Substitutions in a minibinder against a DUF177 domain-containing protein

The target is a DUF177 domain-containing protein from the Terrabacteria group.

Target sequence: MTDRGHEQEIRNDTAVNVAGLLKGATGAVRTYRLVLDRFPLDDELVADDVVGDVRLTRLRDGIIAKVAVEGTVELECARCLREYDERFATAFDEEFRQMVDVRTGIDLLPNGDEDDHTAWIDENHELDLGEVLRQEILVALPMRPDCGERCPGPGVLVVGAAEDAPANRAVDDRLAALALLLGDEMDEIGRGSDPRR

Starting minibinder: MRRRRRRLRRRLSRFRPIRRIRYSDGSEGYIYPDENGDPSKPRLVLRDPRLSERQIEKIERRAERLFDILADNPYKLKRLIRKIEEEFR

This is the structural model for those sequences.
């Protein structure tokens, strides 16, 4: 897979030096394959196996990054409380502005739009996707996680027995768990319970 | 933890909600400013009769952390609010 558009891989890092791109003409493009085996999102969540494509395009005073990534995050299902792997995919654009001129080294510090959401290419001409990527992945995750149609529902996996829940509704969820075991929908853990579909 | 959350909800409810969301499954969401009235730091209060208080608290705390992360980026903050509105449609 070395033919078009993928000149380099960014592996287990989110920063790339863009001095060469900044010296190029407006509209010049560099592309990268991003690979992060493990990417912390916050104090609780970590994205695993993050892969994607990064396209950097030279603007007059910076670079626009066009990023598309996918990966997984282990989340707790809001219904059954089991941990499950949530797959995400997200794409976004972010404009990065230069702190210093690449040829002269003169500071270009802005005075007029600091209330903008500004991402920066630092004084060493490093463009770091880390914070933008972290925010965009966090926004892409479901706010009320749900492990899917095969979810057994509340109470089926309450420690030990469903009957220990004060809410007898946990007993009713045994019927949902039975339907899940019949594998009539998207039961993927699977194996022979699914005809295919 | 339960007492702390009830106290927070009481403080938040003194302000007008920025958003009032009714979800198709019968649950409701309210997005308030923070306990000081700052709308750049929104807070979610979720009412979902199918979830336990612990489950609701986890969702509300995660929303709070995301809102705080995005507090200085009103564009992304608006996107998150729209996502919350749409996720429970």

Every complex described here is a computed model, and each effect on binding is judged from the modelled interface rather than measured.

The first mutant changes Leu46 to Tyr, Arg47 to Asn and Leu80 to Phe. It is a better predicted binder than the start and becomes the incumbent, the design on which further substitutions are made. In the binder's third strand, Leu46 has no stable contact, whereas Tyr46 lies against target Arg144 and hydrogen-bonds to it. In the second helix, Leu80 only grazes target Met143, while the larger Phe80 rests on both Val139 and Met143. Position 47 stays out of contact. The binder shifts and gives up some packing elsewhere, so the aromatic rings plausibly repay that loss, though neither can be credited alone.

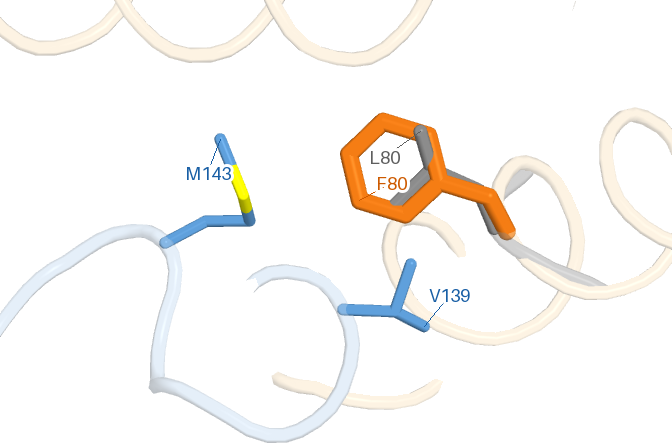
Leu80 to Phe beside target Val139 and Met143, with the old side chain gray, the new one orange and target residues blue. Only one of the repeated predictions is pictured each time, with dashes for its possible hydrogen bonds; the text follows the consensus of the predictions, so the two can differ.

Glu28 to Trp, Lys58 to Asp, Ala63 to Met and Glu87 to Leu together give a much poorer predicted binder. No reliable complex emerges, so only the old contacts offer clues. In the incumbent, Lys58 forms a salt bridge with target Glu76, which aspartate could repel. Binder Glu87 hydrogen-bonds to the backbone of target Met143 and Arg144, something a leucine side chain cannot do.

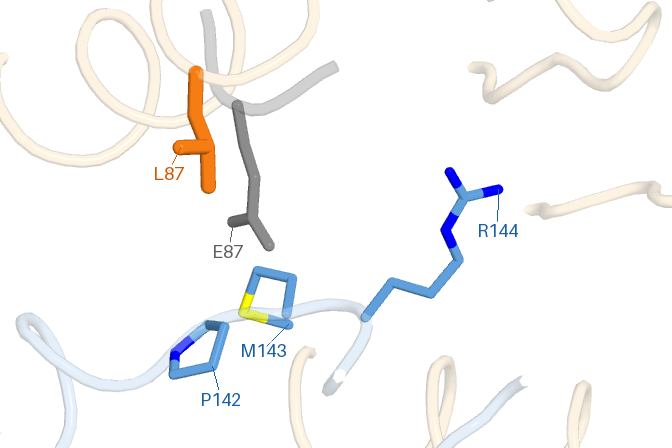
Glu87 to Leu, overlaid on the incumbent's pose, with target Pro142, Met143 and Arg144.

With Arg5 to Phe and Asp72 to Gly, both in loops, predicted binding is about the same, and the incumbent stays. Position 5 has no lasting contact in either form. Asp72 leans on target His117 and makes a backbone hydrogen bond with it, while glycine hardly reaches it, suggesting that this contact matters little.

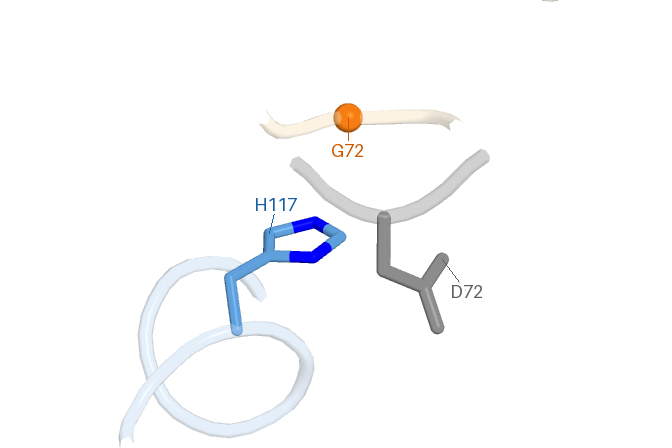
Asp72 to Gly next to target His117.

Changing Arg6 to Lys and Phe80 to Gln makes a far poorer predicted binder. Position 6 does not engage the target, which points to position 80. Glutamine still meets target Val139 but loses Met143, and neighbouring contacts rearrange. A polar amide is probably a poor replacement for an aromatic ring against these hydrophobic side chains.

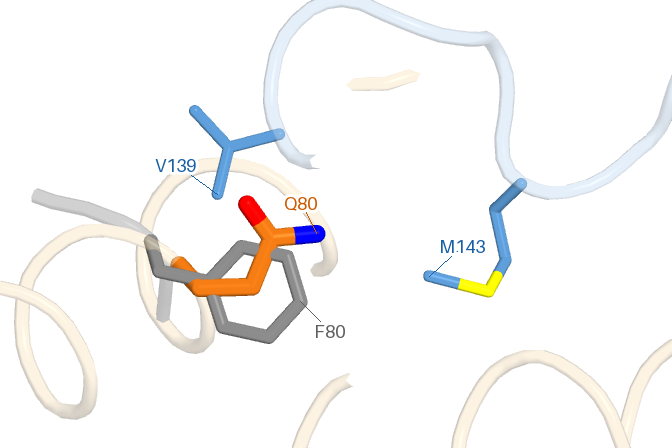
Phe80 to Gln with target Val139 and Met143.

A mutant carrying Asp48 to Tyr, Leu51 to Tyr and Asp72 to Gln is a comparable predicted binder and is not kept. Tyr48 gives up the salt bridge to target Arg144, and Gln72 leaves target His117. Tyr51 extends the leucine's packing from target Ala78 to Arg79 as well. Gains and losses may cancel, or these loop contacts may simply count for little.

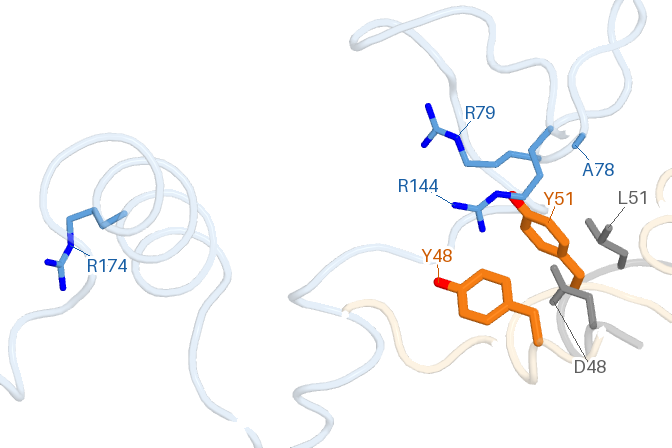
Leu51 to Tyr and Asp48 to Tyr with target Ala78, Arg79, Arg144 and Arg174.

Next come Arg2 to Leu, Arg62 to Glu and Asn73 to Ser, and the result is a much poorer predicted binder. Arg62, in the binder's first helix, hydrogen-bonds to the backbone of target Pro142 and lies against Met143. Glutamate does neither and brings negative charge close to target Asp42 and Glu44. Salt bridges to target Glu44 and Glu136 also disappear. Since binder positions 2 and 73 have little or no contact to lose, the charge reversal is the likeliest cause.

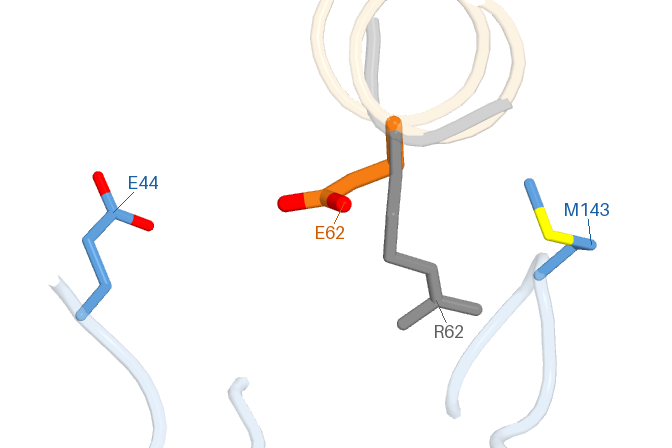
Arg62 to Glu with target Glu44 and Met143.

Glu28 to Trp with Pro49 to Glu yields neither a better nor a poorer predicted binder, so the incumbent remains. Neither position holds a stable contact before or after. The tolerance of Trp28 here suggests that it was not the main problem when it accompanied substitutions at 58, 63 and 87.

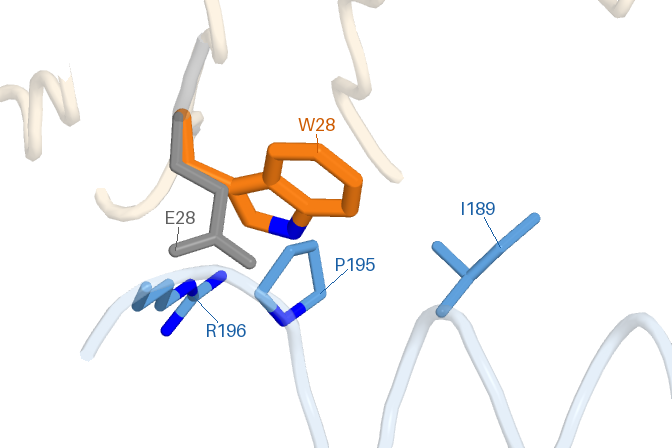
Glu28 to Trp, shown with target Ile189, Pro195 and Arg196.

The combination of Ser52 to Thr, Lys58 to Pro and Lys76 to Ala is an equivalent predicted binder and is set aside. Position 52 stays off the target. Pro58 loses the salt bridge to target Glu76, and Ala76 loses those to target Glu94 and Glu136. Meanwhile the binder resettles, with its Leu70 and Asn73 picking up target Gln135. The bridges appear dispensable, at least when other contacts can form.

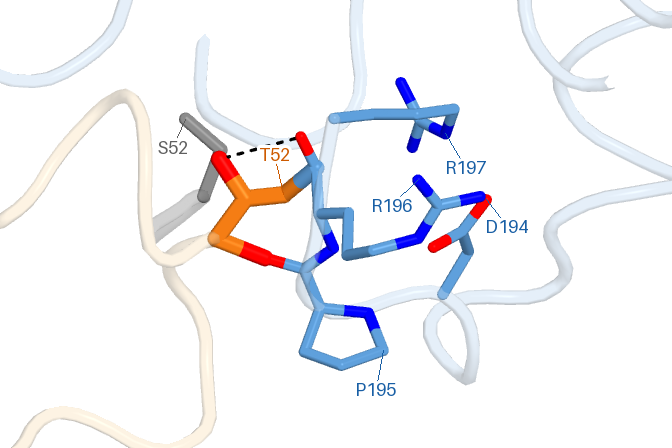
Ser52 to Thr, shown with target Asp194, Pro195, Arg196 and Arg197.

Asp25 to Glu paired with Glu87 to Tyr produces a far poorer predicted binder. Although Glu25 keeps the negative charge, it loses the salt bridge to target Arg144, so side-chain length may matter in this loop. Tyr87 retains a hydrogen bond to the backbone of target Arg144 but loses both the bond and the packing with Met143. Binder Lys83 also lets go of the backbone of target Leu141. Either substitution could be responsible.

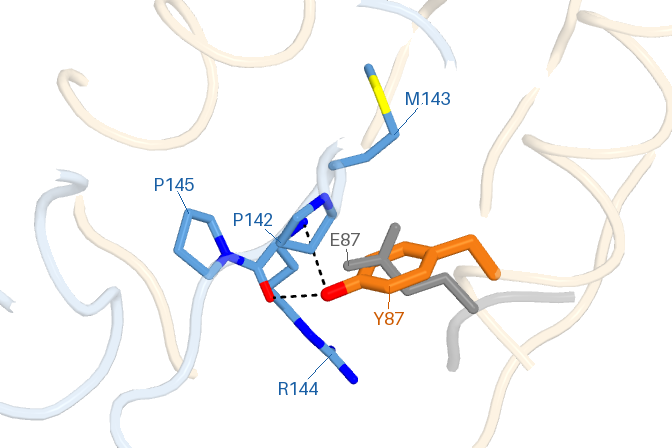
Glu87 to Tyr alongside target Pro142, Met143, Arg144 and Pro145.

The mutant with Gln55 to Asp and Asn73 to Ala is also a much poorer predicted binder. From the first helix, Gln55 hydrogen-bonds to the backbone of target Ala78 and sits against Leu81, while the shorter, charged aspartate only skims both. Ala73 loses a faint contact with target His117, and binder Arg65 loses its bridge to target Glu44. Glutamine's reach seems the main loss, although both mutants that replace Asn73 fare badly, so a role for it cannot be excluded.

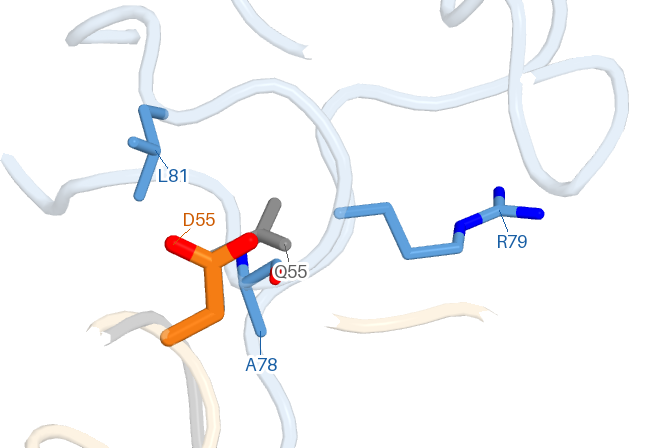
Gln55 to Asp with target Ala78, Arg79 and Leu81.

Asp25 to Gly, Ile59 to Phe, Arg79 to Thr and Lys83 to Gly leave a far poorer predicted binder, which cannot be placed on the target with confidence. In the incumbent, Asp25 and Ile59 contact target Arg144, and Arg79 pairs with target Glu136. Binder Lys83 lies along target Val139 and Ala140 while bonding to the backbone of Leu141. Disturbing all of these at once probably undoes the interface, and glycine may also loosen the second helix.

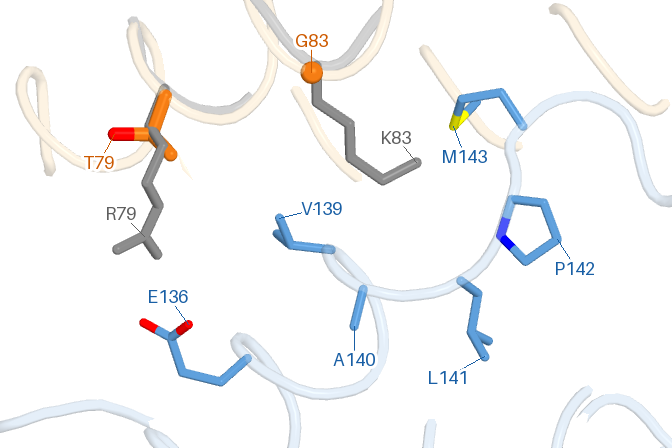
Lys83 to Gly and Arg79 to Thr, overlaid on the incumbent's pose, with target Glu136 and Val139 through Met143.

Combining Arg62 to Gln, Ala63 to Leu and Arg79 to Met gives a poorer predicted binder. Gln62 loses the bond to the backbone of target Pro142, and Met79 cannot form a salt bridge with target Glu136. Leu63 does pack against target Met143, but binder Glu87 loses its own packing there along with its backbone hydrogen bonds. The added bulk may displace more useful contacts than it supplies.

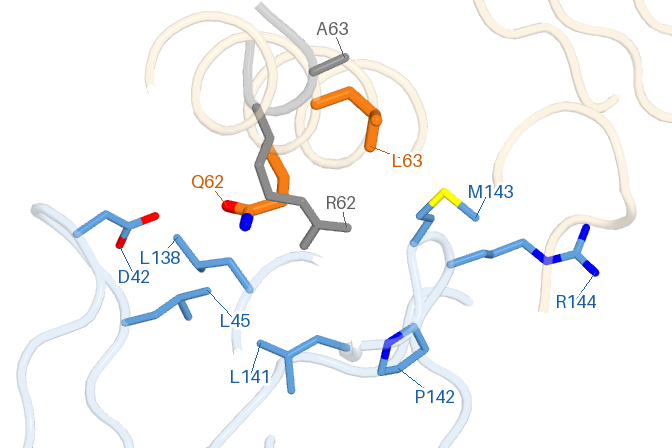
Arg62 to Gln and Ala63 to Leu among target residues including Asp42, Leu138, Pro142 and Met143.

With Leu66 to Val and Ile69 to Arg, both in the first helix, the mutant is a better predicted binder and takes over as incumbent. Ile69 simply rests on target Gln135. Arginine keeps that contact and adds a salt bridge to target Glu131 and a hydrogen bond to the backbone of Leu41, despite approaching the positive Arg134. Val66 touches target Leu138 more lightly than leucine does. The arginine's polar contacts are an attractive explanation, but the smaller valine may also help the helix settle.

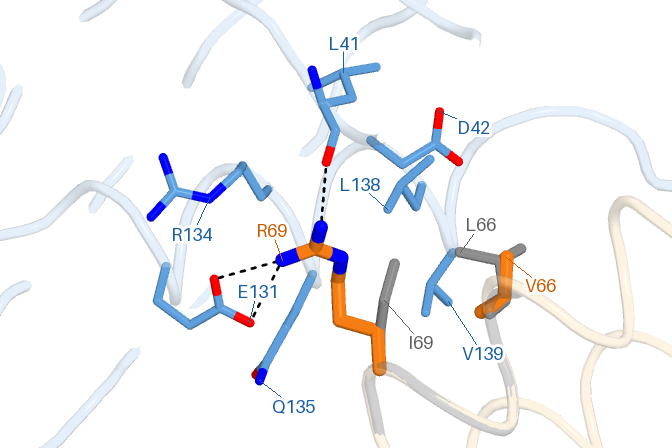
Ile69 to Arg and Leu66 to Val with target residues including Leu41, Glu131, Arg134, Gln135 and Leu138.

Pro49 to Leu, Ile59 to Leu and Pro74 to Lys make a similar predicted binder, and none is carried forward. Leu49 finds target Val171, position 59 trades target Arg144 for Met143, and Lys74 loses the proline's contact with target Asp116. This looks like an even exchange of packing.

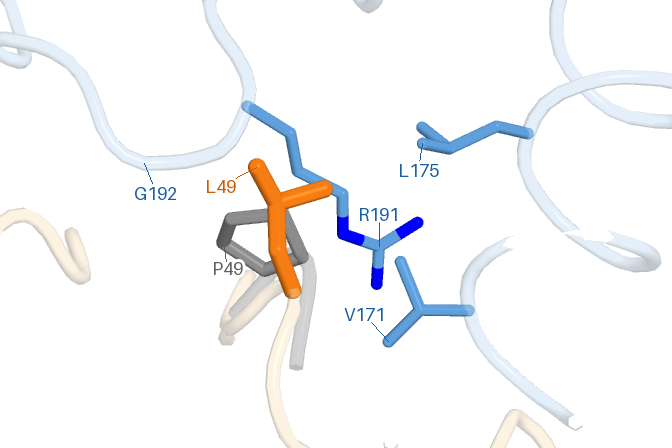
Pro49 to Leu with target Val171, Leu175, Arg191 and Gly192.

A mutant bearing Arg43 to Pro, Arg65 to Lys and Val66 to Leu is a poorer predicted binder. The contacts do not explain this. Lys65 keeps the arginine's bridges to target Asp42 and Glu44 and adds Asp43, while Leu66 packs more fully on target Leu138 and Val139. Binder position 43 is out of contact, but proline there might distort the third strand.

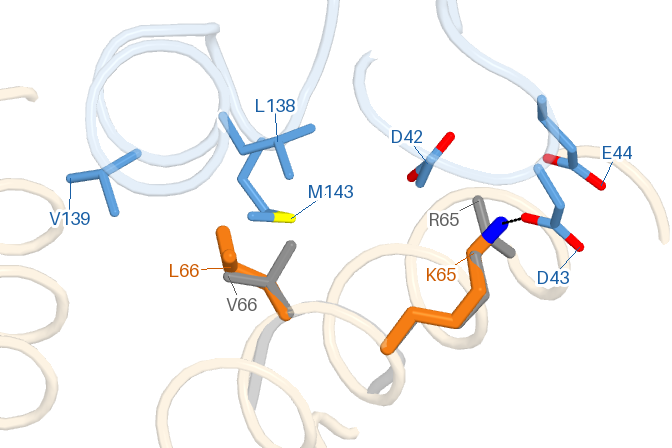
Arg65 to Lys and Val66 to Leu with target Asp42, Asp43, Glu44, Leu138, Val139 and Met143.

Changing Arg65 to Glu and Arg69 to Ile likewise results in a poorer predicted binder. Glu65 replaces salt bridges to target Asp42 and Glu44 with a like charge near Asp42. Ile69 keeps only the packing on target Gln135, and binder Arg62 loses its bond to target Pro142. Both substitutions remove positive charge facing acidic target residues, which probably accounts for the decline.

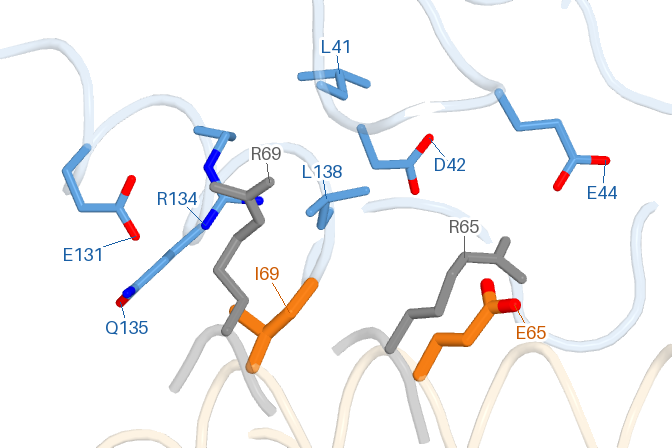
Arg69 to Ile and Arg65 to Glu with target residues including Asp42, Glu44, Glu131 and Gln135.

After Arg69 to Pro and Tyr75 to Asp, the design is a poorer predicted binder than the incumbent. Proline loses the links to target Leu41 and Glu131, merely brushes Arg134 and Gln135, and may strain the binder's helix. Tyr75 has only a marginal contact with target His117 to lose, so position 69 is the stronger suspect.

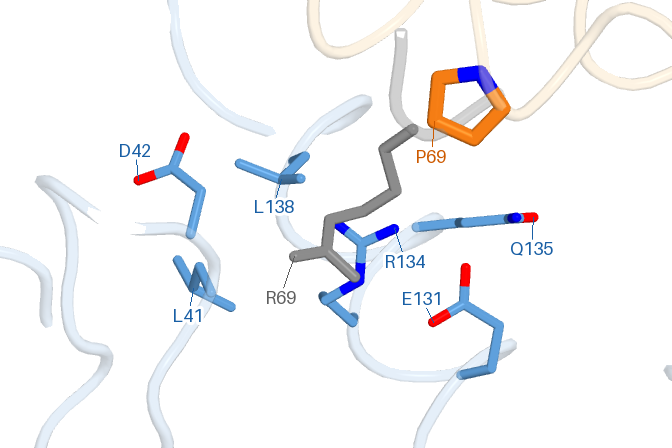
Arg69 to Pro with target Leu41, Asp42, Glu131, Arg134, Gln135 and Leu138.

Leu12 to Glu, Leu51 to Ile, Arg65 to Lys and Asp72 to Gly give a better predicted binder, which becomes the incumbent. Ile51 turns a glancing contact with target Ala78 into packing, and Lys65 bridges target Asp43 and Glu44 instead of Asp42 and Glu44. Binder Glu12 and Gly72 make no stable contact. As the pose adjusts, binder Arg69 gains packing on target Leu138 and Lys83 bonds to the backbone of target Val139, while Lys76 loses target Glu136. Lys65 and Gly72 each appear in earlier mutants that bring no gain, so the benefit may lie in the combination or in the other substitutions.

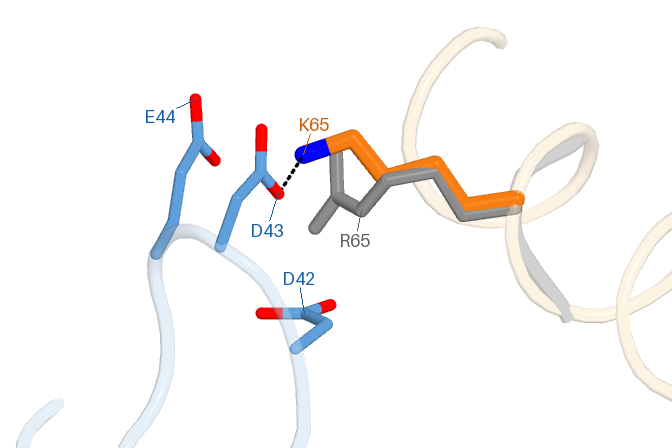
Arg65 to Lys facing target Asp42, Asp43 and Glu44.

This incumbent is the best design overall, a far better predicted binder than the start, with a confidently modelled interface. It carries Leu12 to Glu, Leu46 to Tyr, Arg47 to Asn, Leu51 to Ile, Arg65 to Lys, Leu66 to Val, Ile69 to Arg, Asp72 to Gly and Leu80 to Phe.

Final minibinder: MRRRRRRLRRRESRFRPIRRIRYSDGSEGYIYPDENGDPSKPRLVYNDPRISERQIEKIERRAEKVFDRLAGNPYKLKRFIRKIEEEFR

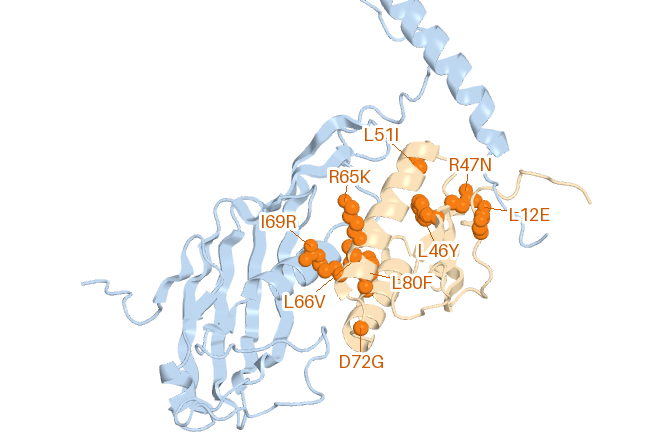
The whole final complex, with the target pale blue, the binder pale orange and side chains that differ from the start as orange spheres.

The predictions favor a binder that covers the target's stretch from Val139 to Arg144 with both packing and hydrogen bonds to the backbone. On the binder, that means an aromatic ring at 80 and long, charged side chains that can reach that backbone, as Arg62, Lys83 and Glu87 do. Binder Asp25 and Tyr46 supply a short acid and a hydrogen-bonding ring for target Arg144.

Along the binder's first helix, the models favor lysine or arginine at 65, facing the target's acidic loop from Asp42 to Glu44, and arginine at 69, reaching target Glu131 and Leu41. Glutamine at 55, with a hydrophobic loop residue at 51, suits the patch around target Ala78. Because the substitutions come in groups, each of these preferences is an inference.

The predictions disfavor acidic residues at binder positions 55, 62 and 65, a polar amide at 80, proline at 69, and leucine or tyrosine in place of Glu87. They tolerate losing the contacts of binder Asp48, Lys58, Asp72 and Lys76 in some combinations, which makes those positions more promising places to vary than the ones that hold the target from Val139 to Met143.